Mutations in a minibinder against an R3H domain-containing protein

The target was an R3H domain-containing protein from Bacteria candidate phyla, possibly a single domain of it.

Target sequence: MNQEVKDFLQQMVKDFFAEWPVRPEIDLEETDSVIVLRVQTGRDFMFIQPNPQPVLALQHLWRVILKNRFPDLTHKLVVDIGNFRDNQQKTIDKLVLEAILTIKVSGNAVHLAPMSSFERRLVHSKVAEEEGFTSGSEGVGVDRHVVIRVSGK

Starting minibinder: MSEEEYRELLKKIYRGTWRVIKKELEFMGIDTEELEKKYEEIMNSSKDLAEFLRAMTELFEEAVEEFKQ

Predicted starting complex, target first:
């Protein structure tokens, strides 16, 4: 997609969220046939998941507006508005619980893949909720990662 | 979440939606006065949640038809 289309989509999202208390994080991804507009807005949209109708209506409307402004554009717009922080937490929760299961079977500490300092904080927090397990960070820079083990060794 | 908290979230979503619609219709030179009156009537109404959702859906479907002209 050209820069004019990208600029238009980013501005449309900013206009939609103009009165919201947080600035949206916008990510655009393109294939030959699809433009994926990902918008991270904090926790507010988590409540839409059981009833997706407001988000689907929004996607339909944004598709119509995009087609009107760029009639030669052949891509289909897909809109993904979500709670980025909650999704990240769910991913971390799964990693920690899988590591704990591995430790229960093997007895050996588990070294997680390198991750950001924020992600490491989420891991430590989740491990602290699990009785009998502890965690620490190892490595430097891009190699820094969390190790999970049985408490007291 | 309470029904009241969910209704307030929907109102924020619909306010943002209307902001985008109004801007685009005005860019096309279309008079938005009648649609805006309907929008305000629904936003200020005391409809139950299901009626509120249905009324807003119908309003935005009407607005979408303006883009097809």
């Amino acid at each position: 997609m050209n820069q004019e289309v990208k600029d238009f989509l980013q501005q449309m999202v900013k206009d939609f969220f103009a009165e919201w208390p947080v600035r949206p994080e916008i990510d655009l991804e393109e294939t030959d046939s699809v433009i994926v507009l990902r918008v991270q807005t904090g926790r507010d949209f988590m409540f839409i998941q059981p009833n997706p109708q407001p988000v689907l209506a929004l996607q339909h409307l944004w598709r119509v507006i995009l087609k009107n402004r760029f009639p030669d554009l052949t891509h289909k717009l897909v809109v993904d508005i979500g709670n980025f922080r909650d999704n990240q937490q769910k991913t971390i929760d799964k990693l920690v619980l899988e590591a704990i299961l591995t430790i229960k079977v093997s007895g050996n500490a588990v070294h997680l893949a390198p991750m950001s300092s924020f992600e490491r904080r989420l891991v430590h927090s989740k491990v602290a909720e699990e009785e009998g397990f502890t965690s620490g960070s190892e490595g430097v820079g891009v190699d820094r990662h969390v190790v999970i083990r049985v408490s007291g060794k | 979440m309470s029904e009241e908290e969910y209704r307030e979230l929907l109102k924020k979503i619909y306010r943002g939606t209307w902001r985008v619609i109004k801007k685009e219709l005005e860019f096309m030179g279309i008079d938005t006065e009648e649609l805006e009156k309907k929008y305000e009537e629904i936003m200020n109404s005391s409809k139950d949640l299901a009626e509120f959702l249905r009324a807003m859906t119908e309003l935005f479907e009407e607005a979408v038809e303006e883009f097809k002209q």

All structures, and all verdicts on whether a mutation helped, hurt or preserved binding, came from computation rather than measurement.

Phe27Gln was predicted to destabilize the complex severely, leaving the starting design as the current lead. Phe27, in the binder's first helix, had lain against target Arg69. Glutamine made no lasting contact, and the salt bridge from binder Glu24 to Arg69 also disappeared. The flat ring may have helped to position the arginine.

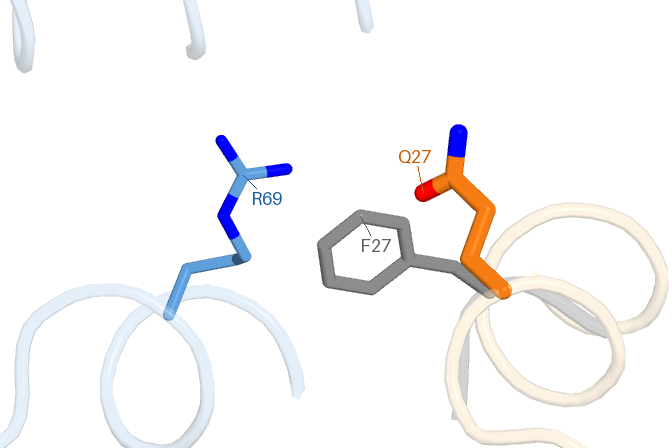
Phe27Gln near target Arg69, with the old side chain gray, the new one orange and target residues blue. Only one of the repeated predictions is pictured each time, with dashes for its possible hydrogen bonds; the discussion ignores those that don't recur across predictions.

Arg19Met was predicted to destabilize the complex. This first-helix arginine had hydrogen-bonded to the backbone of target Asp15, formed a salt bridge with Glu19 and rested against both residues and Ala18. Methionine only grazed Asp15, and its lack of charge or hydrogen-bond donors probably explained the loss.

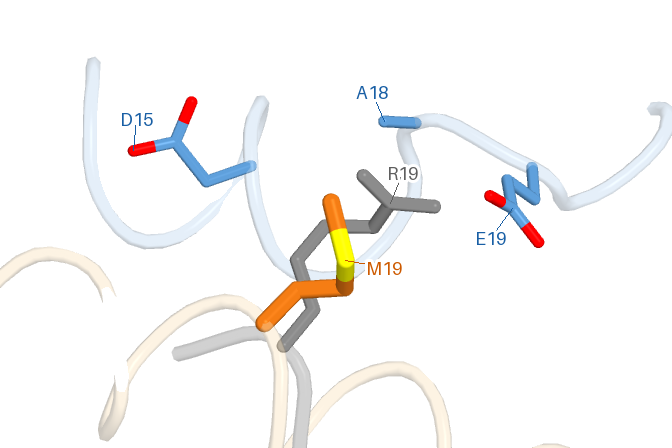
Arg19Met with target Asp15, Ala18 and Glu19.

Thr17Ala was predicted to stabilize the complex and became the current lead. Both side chains only brushed target Phe16, Leu58 and Leu61. Elsewhere, binder Phe60 gained contact with Leu61, while binder Arg19 stopped packing against Asp15. The contacts gave no clear explanation, although alanine suits a helix better than threonine and places no hydroxyl beside this nonpolar patch.

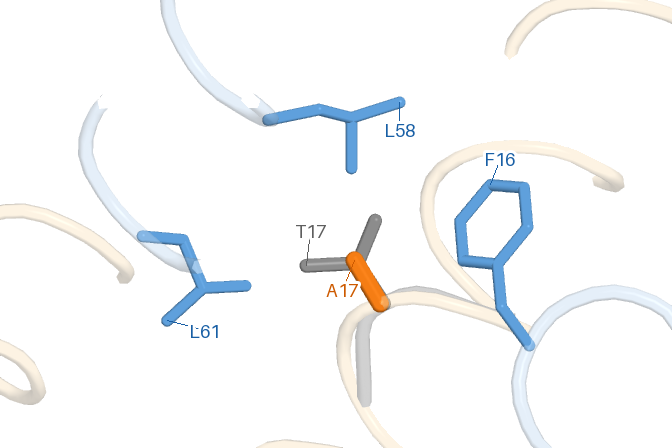
Thr17Ala with target Phe16, Leu58 and Leu61.

With Lys12Gln, predicted stability was about unchanged, and the current lead was kept. Glutamine preserved the lysine's contact with target Trp20 but gave up its salt bridge to Asp44, suggesting that this charge pair contributed little.

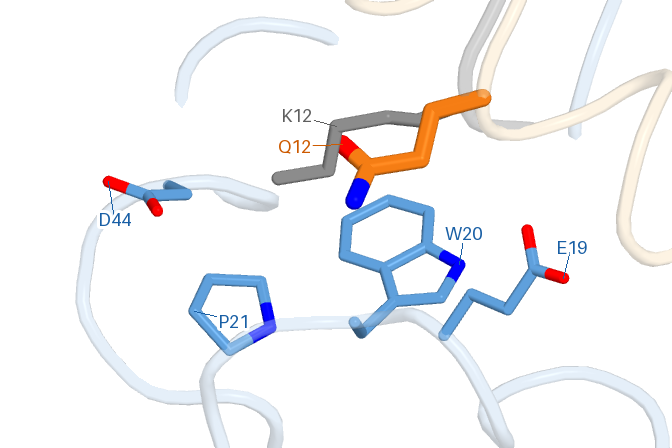
Lys12Gln with target Glu19, Trp20, Pro21 and Asp44.

Gly16Val was predicted to destabilize the complex greatly. The glycine had sat in light contact with target Phe16, and the mutant could not be placed reliably on the target. A branched side chain probably did not fit where the first helix approached so closely.

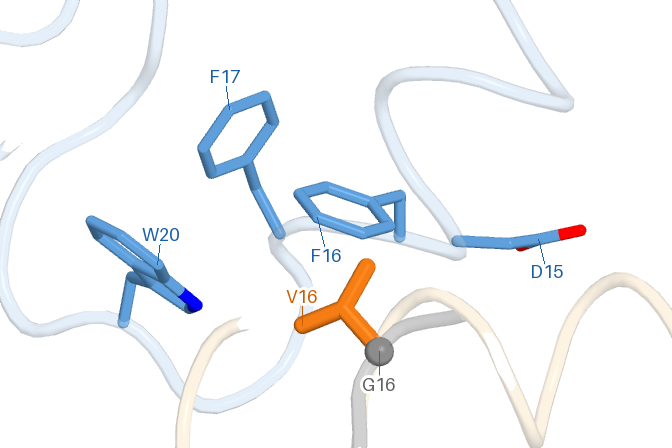
Gly16Val overlaid on the earlier design's pose, with target Asp15, Phe16, Phe17 and Trp20.

Tyr6Trp made little difference to predicted stability and was not retained. The ring, near the start of the first helix, exchanged target Ile48 for Gln49. Binder Ile13 gained target Phe47 while binder Met1 and Leu9 lost contacts, so this end of the interface appeared to rearrange at little cost.

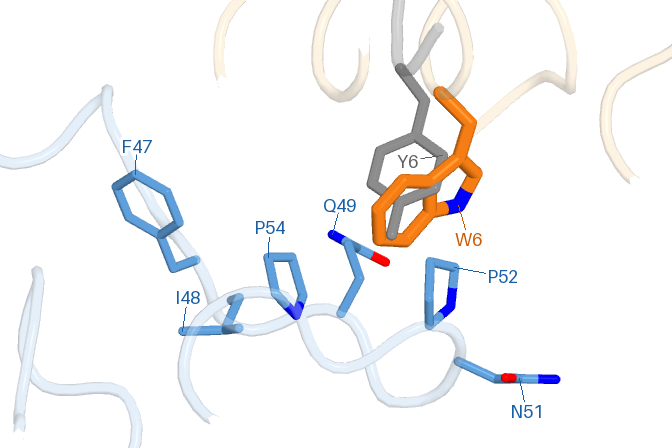
Tyr6Trp with target Phe47, Ile48, Gln49 and Pro54.

For Glu24Ser, the prediction was a destabilized complex. The glutamate had packed against target Phe8 and Ile65 and formed a salt bridge with Arg69. Serine reached only Ile65, and binder Phe27 also lost its contact with Arg69. Either the shorter reach or the missing charge could have been responsible.

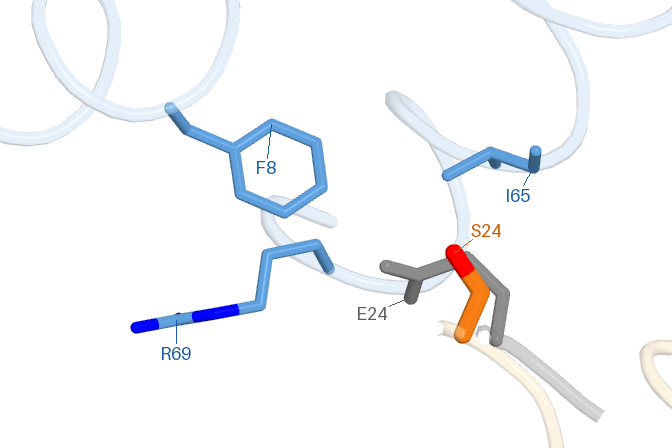
Glu24Ser with target Phe8, Ile65 and Arg69.

Val20Met was predicted to destabilize the complex markedly. Valine, midway along the first helix, had fitted against target Met12, Asp15 and Phe16. Methionine lost Asp15 and extended to Trp62 and Ile65, while binder Tyr6, Lys12 and Arg19 each lost an interaction. Despite its added reach, the longer side chain probably displaced the helix from a snug fit.

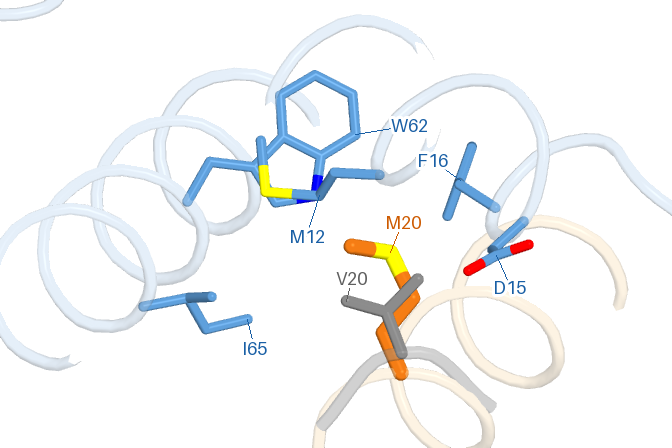
Val20Met with target Met12, Asp15, Phe16, Trp62 and Ile65.

Glu24Lys was predicted to cause a large destabilization, and no dependable binding arrangement emerged. The mutation put a positive charge where glutamate had paired with target Arg69, so repulsion was a likely cause.

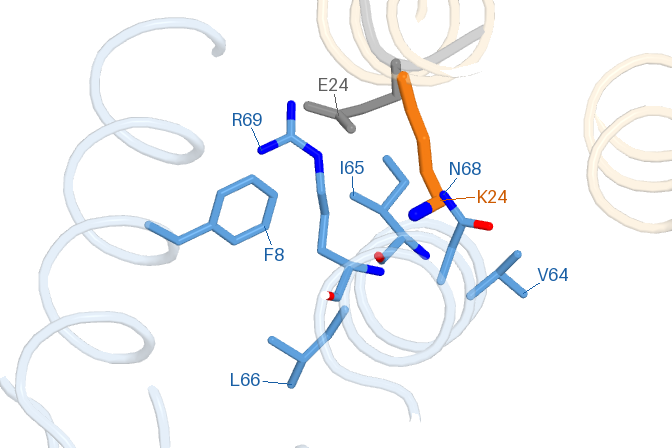
Glu24Lys overlaid on the earlier design's pose, with target Phe8, Ile65, Asn68 and Arg69.

Glu24Gln left predicted stability essentially level, and the current lead stood. Glutamine kept the packing against target Phe8 and Ile65 without the Arg69 salt bridge. Together with the serine and lysine designs, this suggested that a side chain of glutamate's size mattered more than its negative charge, while a positive one was poorly tolerated. Binder Phe27 lost Arg69 here too, so that contact alone was unlikely to explain the Phe27Gln result.

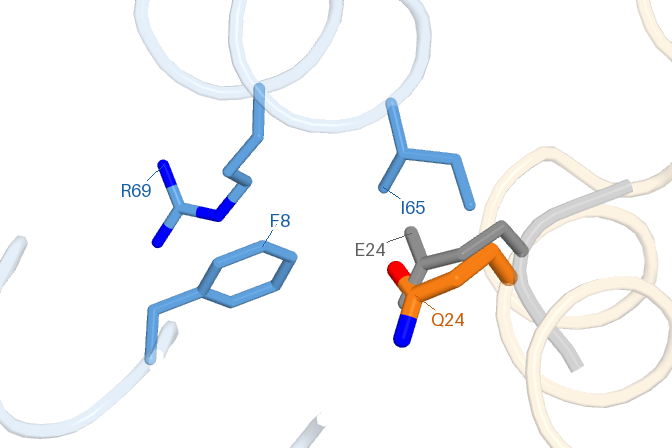
Glu24Gln with target Phe8, Ile65 and Arg69.

Gly16Tyr was predicted to destabilize the complex sharply. Like valine at this position, tyrosine yielded no credible bound structure. The glycine's slight contact with target Phe16 therefore seemed to reflect a tight approach with no room for a bulky side chain.

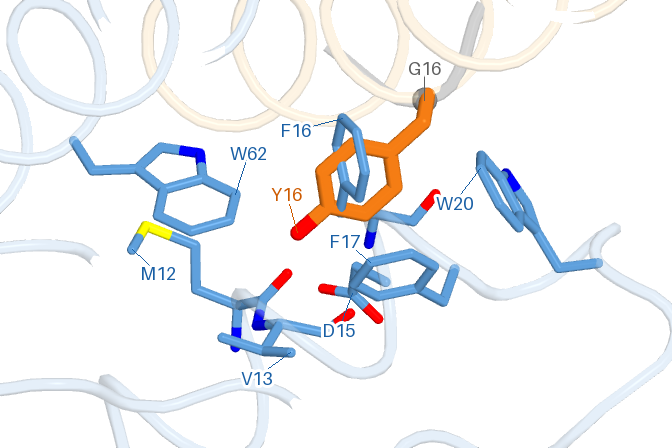
Gly16Tyr overlaid on the earlier design's pose, with target Met12, Asp15, Phe16, Trp20 and Trp62.

Phe27Arg was predicted neither to stabilize nor to destabilize the complex appreciably, and it was set aside. Arginine packed against target Arg69 as phenylalanine had, despite the like charges. Its long chain and flat guanidinium group may have supplied a surface that the shorter glutamine could not.

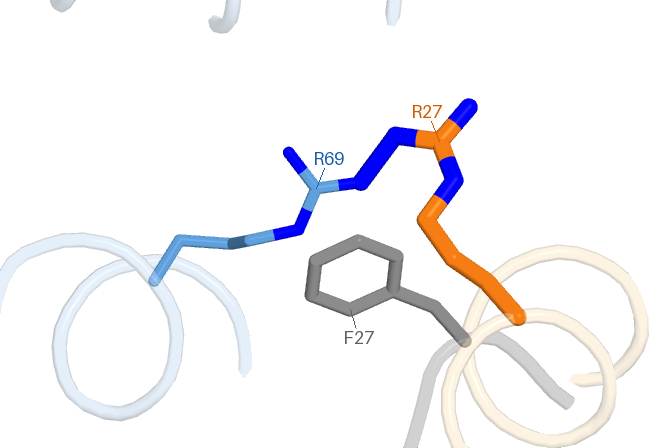
Phe27Arg with target Arg69.

Phe67Ile was predicted to stabilize the complex and joined Thr17Ala in the current lead. Near the end of the binder's third helix, isoleucine kept the phenylalanine's contacts with target Val64 and Asn68 but not Ile65. Binder Glu24 left Phe8, gaining a hydrogen bond to Asn68 and packing against Arg69, and binder Lys68 reached target Val64. The smaller side chain may have let its neighbors settle against this target helix.

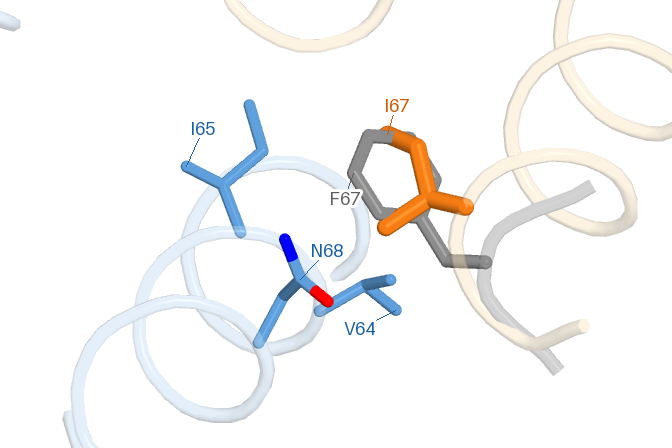
Phe67Ile with target Val64, Ile65 and Asn68.

Ile13Val had no clear effect on predicted stability and was not adopted. Isoleucine, in the first helix, had contacted target Trp20, Phe47, Pro54 and Leu58. Valine kept Trp20 and traded the rest for Phe16, Phe45 and Ile48, which suggested a broad hydrophobic pocket that could be occupied in different ways.

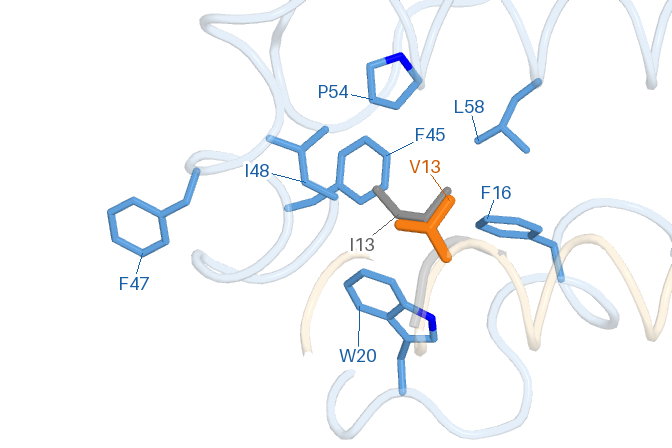
Ile13Val with target Phe16, Trp20, Phe45, Phe47, Ile48, Pro54 and Leu58.

Under Lys68Val, predicted stability held steady and the current lead was unchanged. Both side chains packed against target Val64 from the end of the third helix, so the lysine's charge appeared unnecessary for binding.

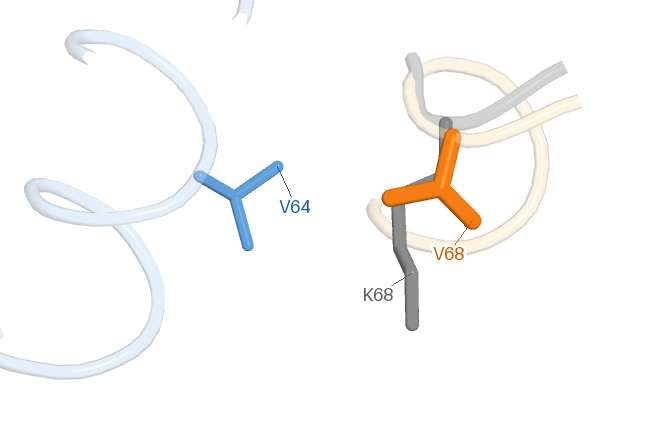
Lys68Val with target Val64.

Ile21Val was predicted to leave the complex about as stable as before and was not carried forward. Valine maintained the isoleucine's contact with target Leu61, implying that the extra methyl group added little.

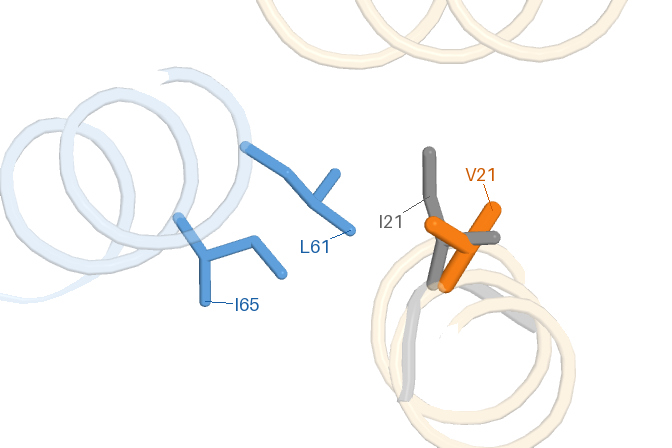
Ile21Val with target Leu61 and Ile65.

Ile13Phe was predicted to stabilize the complex and was added to the current lead. The ring gave up target Trp20 and Phe47 but kept Pro54 and Leu58 while also reaching Phe16, Phe45 and Ile48. It thus spanned parts of the pocket that isoleucine and valine had touched separately, probably filling it better. Binder Lys12 and Arg15 also gained contacts with target Glu19, including a salt bridge from Arg15, while binder Leu10 lost Pro54.

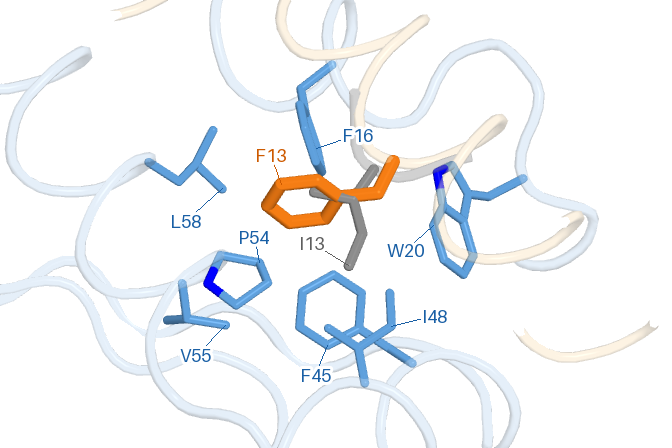
Ile13Phe with target Phe16, Trp20, Phe45, Ile48, Pro54 and Leu58.

Lys23Arg produced no appreciable change in predicted stability and was not kept. Both residues formed a salt bridge from the first helix to target Asp15, so either positive group appeared adequate.

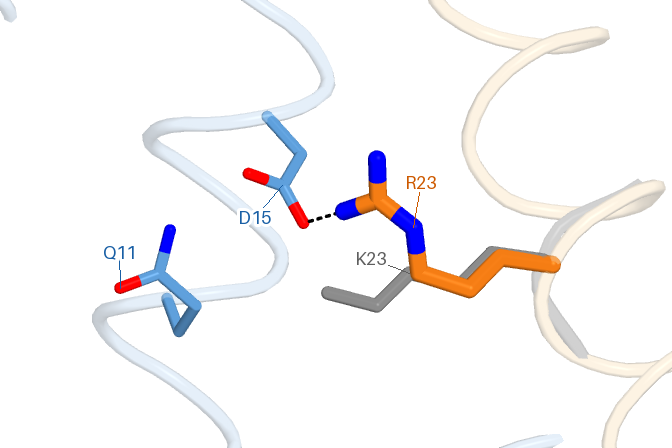
Lys23Arg with target Gln11 and Asp15.

Leu53Met was predicted to be roughly neutral, and the current lead remained. Leucine, in the third helix, had only skimmed target Asn51, whereas methionine packed against Pro54. The new contact, probably peripheral, brought no evident gain.

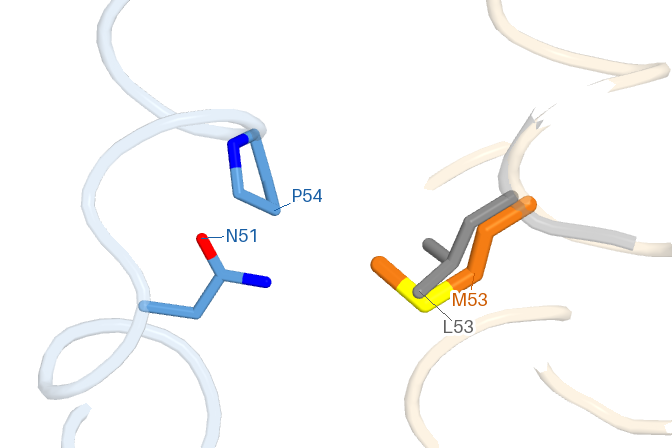
Leu53Met with target Asn51 and Pro54.

The best design overall was Ile13Phe + Thr17Ala + Phe67Ile. Together, these mutations were predicted to stabilize the complex greatly relative to the start, with a confidently modelled interface.

Final minibinder: MSEEEYRELLKKFYRGAWRVIKKELEFMGIDTEELEKKYEEIMNSSKDLAEFLRAMTELFEEAVEEIKQ

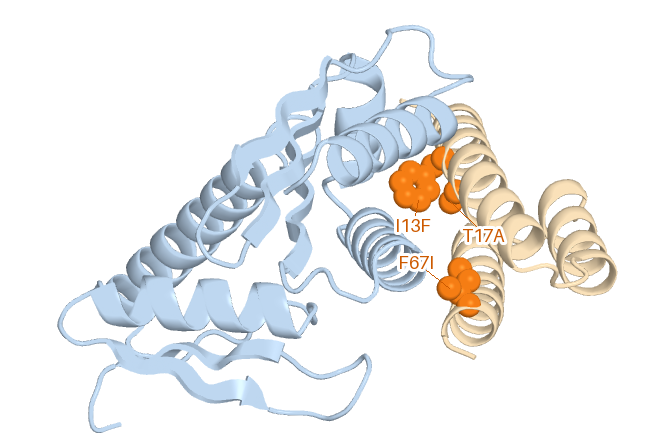
The whole final complex, with the target pale blue, the binder pale orange and the side chains changed by Ile13Phe + Thr17Ala + Phe67Ile as orange spheres.

The predictions favored a closely seated first helix with side chains matched to the available space. Binder position 13 did best with an aromatic ring in the pocket formed by target Phe16, Phe45, Ile48, Pro54 and Leu58. Near target Phe16, small residues were preferred: glycine at binder position 16, alanine at 17 and valine at 20. Either isoleucine or valine at 21 served against target Leu61, and in the third helix isoleucine at 67 was favored over phenylalanine against target Val64 and Asn68.

Among the polar sites, the predictions favored arginine at binder position 19 for the backbone of target Asp15 and the charge of Glu19, and accepted lysine or arginine at 23. Beside target Ile65 and Arg69, they favored glutamate or glutamine at binder position 24 and phenylalanine or arginine at 27. The substitutions tried at binder positions 6, 12, 53 and 68 mattered little. The changes to avoid, by these predictions, were added bulk at 16 or 20, loss of the arginine at 19, a short or positive side chain at 24, and glutamine at 27.